Client: My target is an XRE family transcriptional regulator from Pseudomonadota, and my binder is a nanobody.

The target sequence is: MFKNGMRPVHPGEVLREDFQSEMGFSAAALARALNVSTPTVNNILLERGGVSADMALRLAICLDTTPEFWLNLQTAYELRKAEQEHGDEIAAAVHRLVA

The starting nanobody is: AVQLQASGGGFVQPGGSLRLSCAASGFPVYIYDIGWFRQAPGKEREFVSAIAPFSGSTYYADSVKGRFTISRDNSKNTVYLQMNSLRAEDTATYYCARALGLPPERLSLPRLYNVWGQGTQVTVSS

What does the site look like?

Consultant: It is a surface of helices and loops, where the target's hydrophobic V9, F19, F69 and L73 lie alongside its acidic D18 and D64. Numbering runs sequentially along each chain, not by an antibody scheme. All the structures and binding effects discussed here are computed, not measured. Each trial mutates the best nanobody so far, called the baseline, and is compared with it.

Client: What does L to H at position 100, in CDR3, do?

Consultant: It is predicted to diminish binding. The leucine rests against target D18 and F19. Histidine keeps both contacts, adds a hydrogen bond to D18 and reaches target F69, so the contacts alone don't explain the loss. The leucine stays.

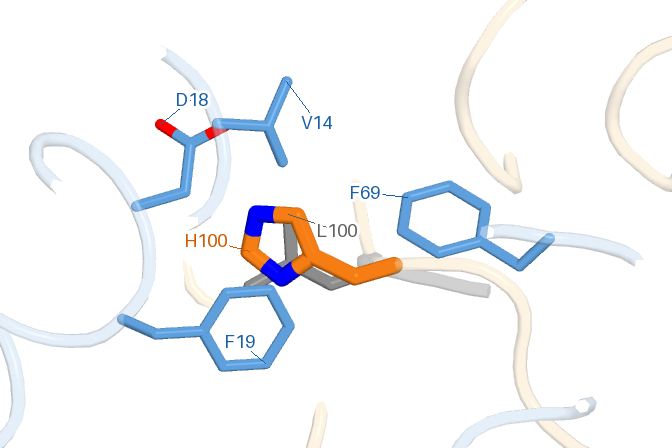
L to H at position 100, with the old side chain gray, the new one orange, and target V14, D18, F19 and F69 blue. These views use one predicted model apiece and draw its polar contacts as dashes; the text goes by what most predictions agree on, which may be fewer bonds.

Client: And Y to D at position 32, in CDR1?

Consultant: The modelled interaction gets much weaker. The tyrosine lies against target D18 and hydrogen-bonds to it, whereas the aspartate variant cannot be placed reliably. A likely reason is that it removes a ring and a hydrogen-bond donor while bringing negative charge toward an acidic residue.

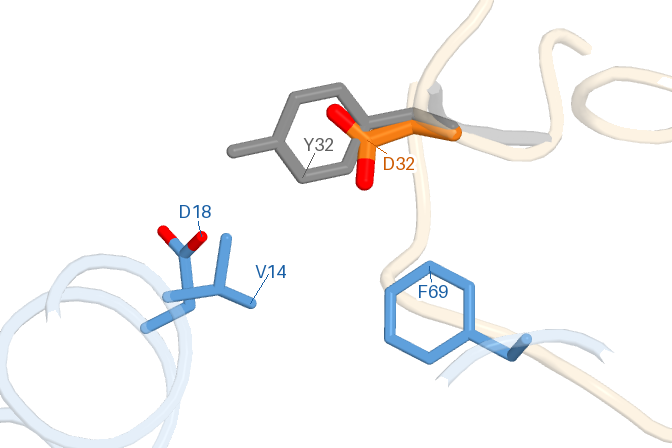
Y to D at position 32, laid onto the baseline's pose, with target V14, D18 and F69.

Client: How about G to S at position 101, in CDR3?

Consultant: Predicted binding is sharply reduced. The glycine's backbone hydrogen-bonds to the backbone of target T66, and with serine no dependable arrangement emerges. Glycine has no side chain and adopts backbone angles that other residues resist, which may permit this close approach.

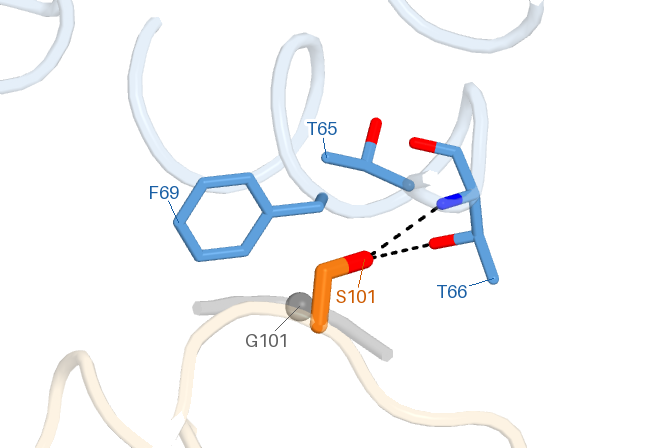
G to S at position 101, with target T65, T66 and F69.

Client: What comes of Y to H at position 30, in CDR1?

Consultant: Predicted binding is essentially unchanged. The tyrosine touches target M1, while histidine makes no lasting contact. That touch at the tip of the target chain seems to be worth little, and the baseline stays as it is.

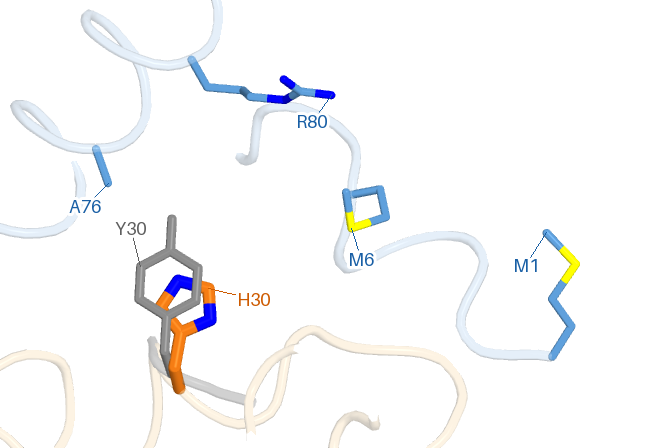
Y to H at position 30, with target M1, M6, A76 and R80.

Client: Suppose CDR3 takes both G to T at position 101 and R to K at position 106?

Consultant: The pair comes out behind in the prediction. Threonine leans on target F69 in place of the backbone bond to T66, and lysine, though still positive, loses arginine's packing and salt bridge with target D64. Binder L100 gains target F69, but binder I31 and P103 lose target V9 and T65, respectively. This trial cannot divide the blame between the mutations.

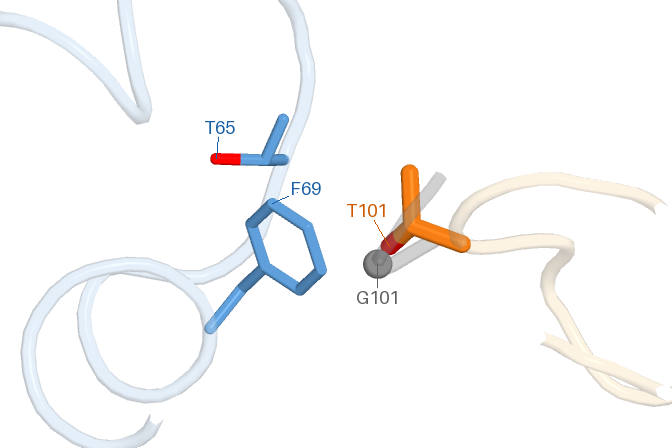
G to T at position 101, with target T65 and F69.

Client: What about P to L at position 53, in CDR2?

Consultant: It is predicted to diminish binding greatly. The proline only grazes target F69, yet the leucine variant has no trustworthy placement. So slight a contact hardly explains that. Perhaps proline's rigid ring shapes the loop that presents binder F54 to target N72 and L73.

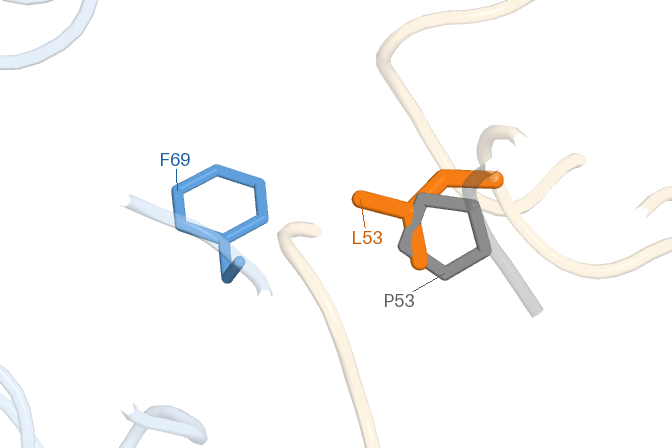
P to L at position 53, with target F69.

Client: And L to D at position 102, in CDR3?

Consultant: That falls far behind in the prediction. The leucine just brushes target D64 and T66, and with aspartate the binding geometry is uncertain. Repulsion between the new carboxylate and target D64 is a plausible cause.

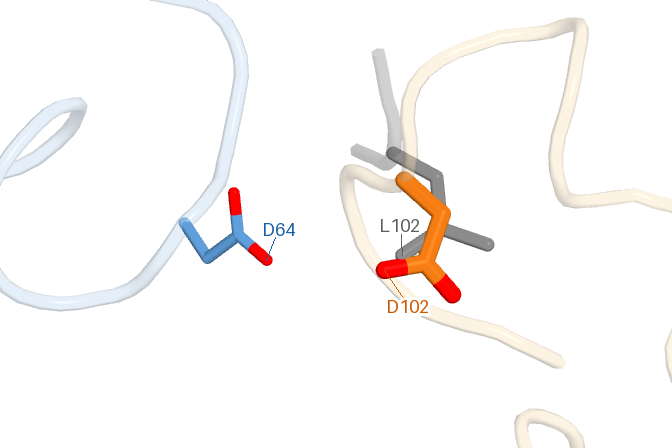
L to D at position 102, with target D64.

Client: How does G to N at position 101 fare?

Consultant: The modelled interaction gets weaker. Where glycine bonds to the backbone of target T66, asparagine yields no reliable complex. As with serine and threonine, a side chain may be hard to accommodate in this stretch of CDR3.

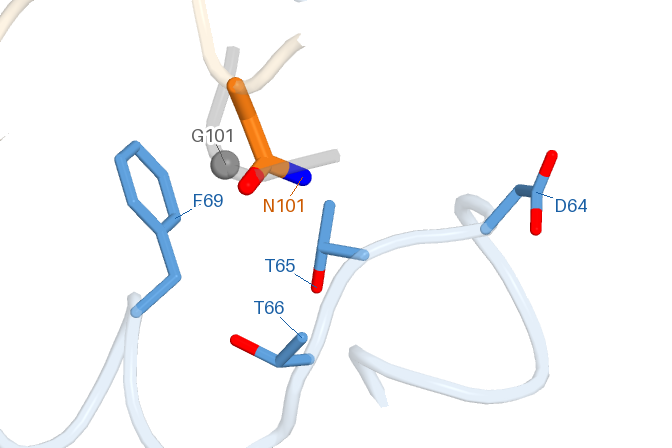
G to N at position 101, with target D64, T65, T66 and F69.

Client: What happens with S to D at position 55, in CDR2?

Consultant: It comes out about level in the prediction. Neither residue keeps in contact with the target, which probably explains why an added negative charge is tolerated here. The starting design remains the baseline.

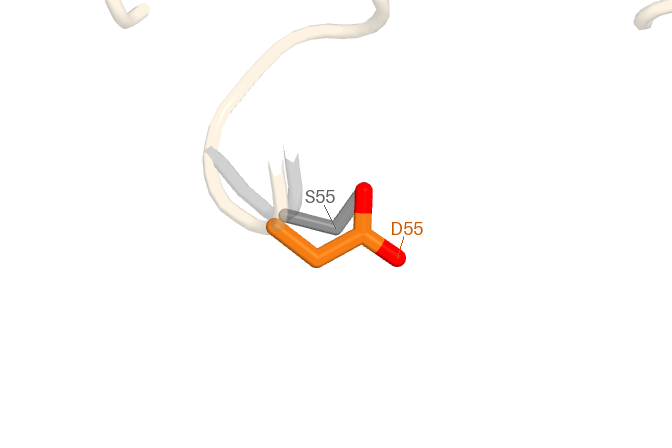
S to D at position 55, with no target residue near enough to be drawn.

Client: What of S to T at position 57, in CDR2, together with A to G at position 99, in CDR3?

Consultant: Predicted binding is improved, and both mutations enter the baseline. Neither position has a steady hold on the target before or after, but binder Y32 now packs against target F69. The effect looks indirect: glycine might let CDR3 settle differently, or the branched threonine might steady CDR2. Neither can be credited alone.

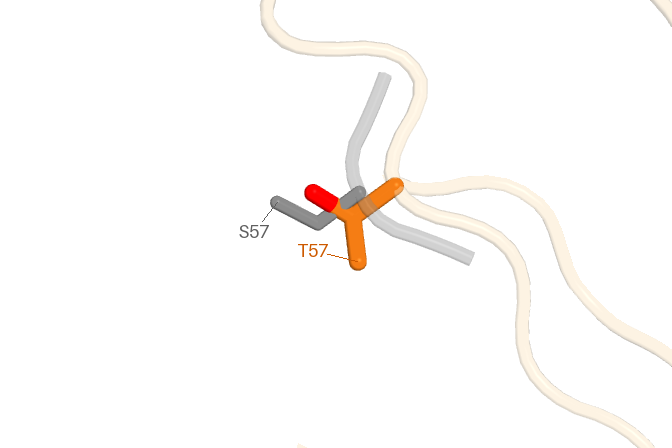
S to T at position 57, with no target residue near enough to be drawn.

Client: On that baseline, what does G to S at position 101 do?

Consultant: The modelled interaction again gets much weaker. Serine hydrogen-bonds to target T66 and touches F69, but the backbone-to-backbone bond is gone. Binder Y32 also loses target F69, and binder P103 lifts away from target D64 and T65. The new contacts apparently cannot make up for disturbing the loop's fit.

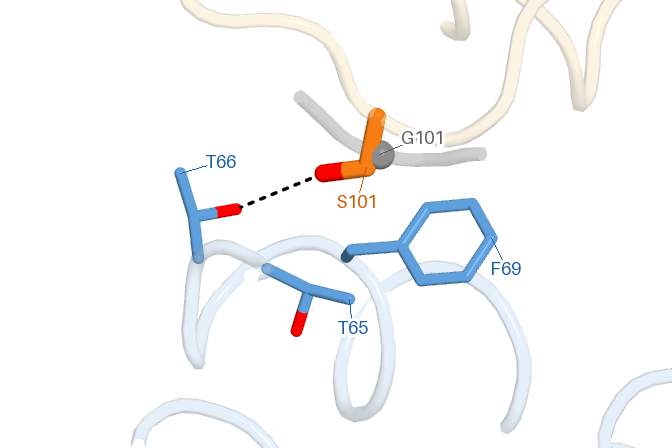
G to S at position 101, with target T65, T66 and F69.

Client: How about I to W at position 31, in CDR1, plus F to T at position 54, in CDR2?

Consultant: Together they are predicted to diminish binding severely. The isoleucine covers target V9 and L73, and the phenylalanine covers target N72 and L73. The variant cannot be positioned with confidence. Tryptophan may crowd this largely hydrophobic patch, or threonine may leave it exposed, but the trial doesn't separate those effects.

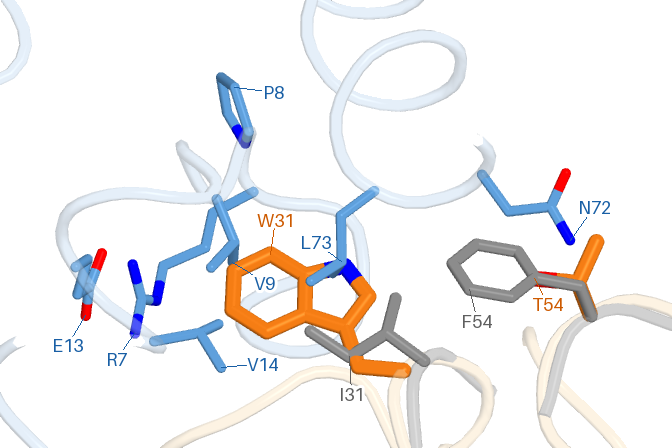
I to W at position 31 and F to T at position 54, laid onto the baseline's pose, with target residues including V9, V14, N72 and L73.

Client: And R to T at position 106, in CDR3?

Consultant: Predicted binding is about unchanged, and the baseline keeps arginine. Threonine gives up the packing and salt bridge with target D64 at no clear cost. Salt bridges often yield little net gain, because both charges must shed water to pair, and that may apply here. It also suggests that position 101 is the costlier half of the earlier CDR3 pair.

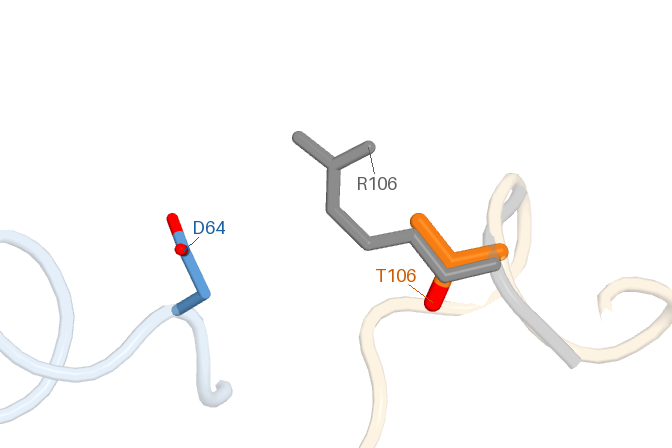
R to T at position 106, with target D64.

Client: What does L to K at position 100 give?

Consultant: It is predicted to boost binding and is carried forward. Lysine preserves leucine's packing against target D18 and F19, and adds a hydrogen bond to the D18 backbone and a salt bridge with target E22. A long hydrocarbon stem with a positive tip seems well suited to a greasy spot edged with acids. Elsewhere, binder N114 gains a hydrogen bond to target D18, and framework K76 and N77 meet target F2, so the gain may be spread out.

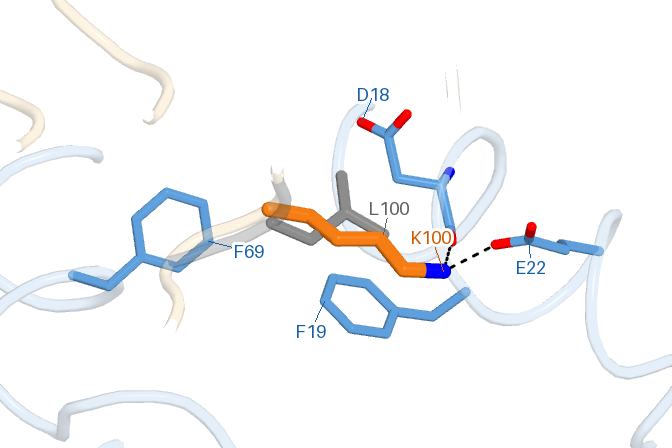
L to K at position 100, with target D18, F19, E22 and F69.

Client: What about Y to N at position 32 combined with G to P at position 101?

Consultant: That variant comes out far behind in the prediction. The baseline residues hydrogen-bond to target D18 and T66, respectively, while the variant finds no convincing placement. Asparagine is much shorter than tyrosine, and proline restricts the backbone and lacks an amide hydrogen. Either or both could be responsible.

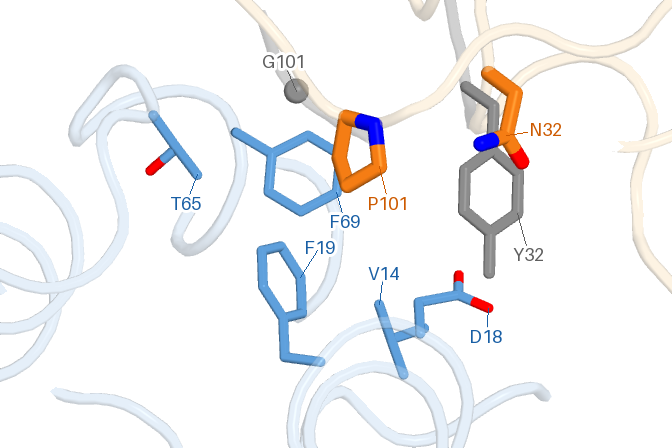
Y to N at position 32 and G to P at position 101, with target V14, D18, F19, T65 and F69.

Client: And R to I at position 98, in CDR3?

Consultant: Predicted binding is reduced. Arginine forms a salt bridge with target D18, whereas the shorter, uncharged isoleucine has no stable contact. Binder N114 also loses its bond to D18, and framework K76 and N77 leave target F2. Unlike the bridge at position 106, this one appears to help seat the nanobody.

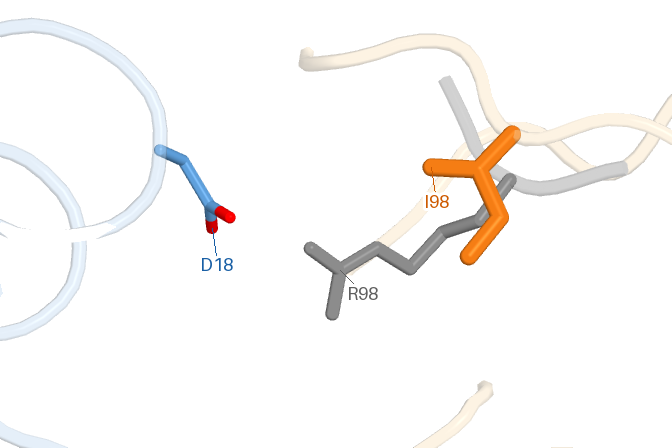
R to I at position 98, with target D18.

Client: How does Y to N at position 32 fare alongside P to M at position 103, in CDR3?

Consultant: The modelled interaction gets weaker. Asparagine loses tyrosine's hold on target D18. Methionine only skims target D64, T65 and T66, where proline sits against D64 and T65, and framework K76 loses target F2. Both positions give up contact, so neither can be singled out.

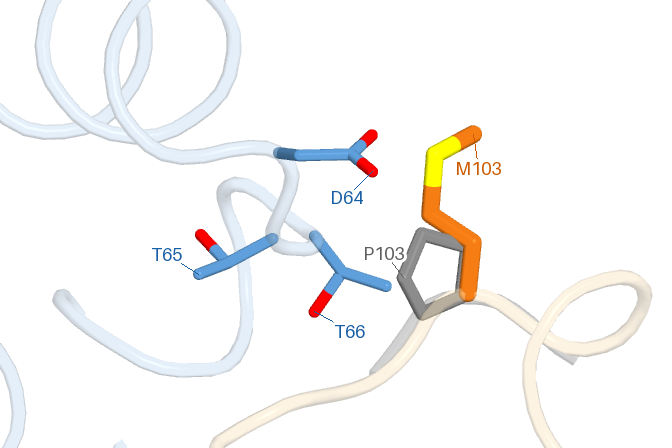
P to M at position 103, with target D64, T65 and T66.

Client: What happens with K to V at position 100?

Consultant: It comes out roughly even in the prediction, so lysine stays. Valine packs against target D18, F19 and F69 without lysine's hydrogen bond or its bridge to target E22. Binder P28 loses target G5, and the framework loses target F2. Hydrophobic packing may compensate, so a positive charge doesn't seem essential here.

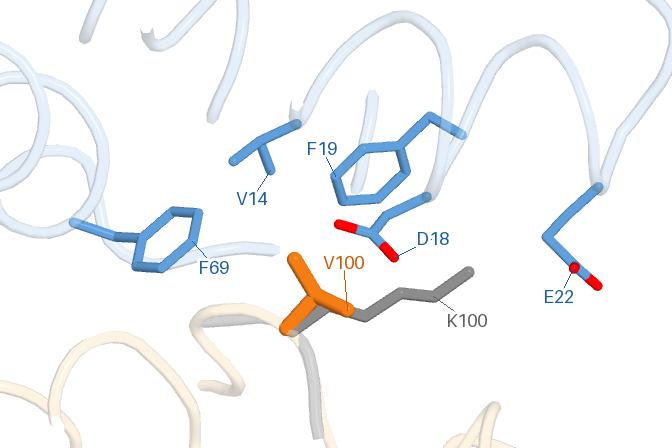
K to V at position 100, with target V14, D18, F19, E22 and F69.

Client: Which design is best overall?

Consultant: It is the one carrying S to T at position 57, A to G at position 99 and L to K at position 100. Its predicted binding is greatly improved over the start, though confidence in the modelled interface is only moderate.

Its sequence is: AVQLQASGGGFVQPGGSLRLSCAASGFPVYIYDIGWFRQAPGKEREFVSAIAPFSGTTYYADSVKGRFTISRDNSKNTVYLQMNSLRAEDTATYYCARGKGLPPERLSLPRLYNVWGQGTQVTVSS

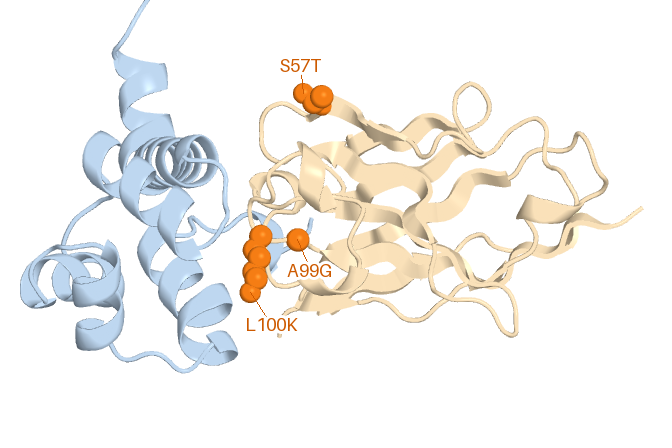
The whole final complex, with the target pale blue, the binder pale orange and the side chains that differ from the start as orange spheres.

Client: So what does this target want from a binder?

Consultant: The predictions favor hydrogen-bond donors and positive charge around target D18, supplied by binder Y32, R98, K100 and N114. At position 100 they favor a side chain that packs against target D18 and F19: lysine and valine do about equally well, while histidine trails leucine. They also favor glycine at 101, pairing with the backbone of target T66, and keeping binder P103 against target D64 and T65. Hydrophobic binder I31 and F54 cover the patch around target L73, though they are tested only together, as are the favorable T57 and G99.

The changes to avoid, as modelled, are a side chain at binder position 101, aspartate at 32 or 102 near the target's acids, leucine in place of P53, and loss of R98. Binder positions 30, 55 and 106 look more forgiving.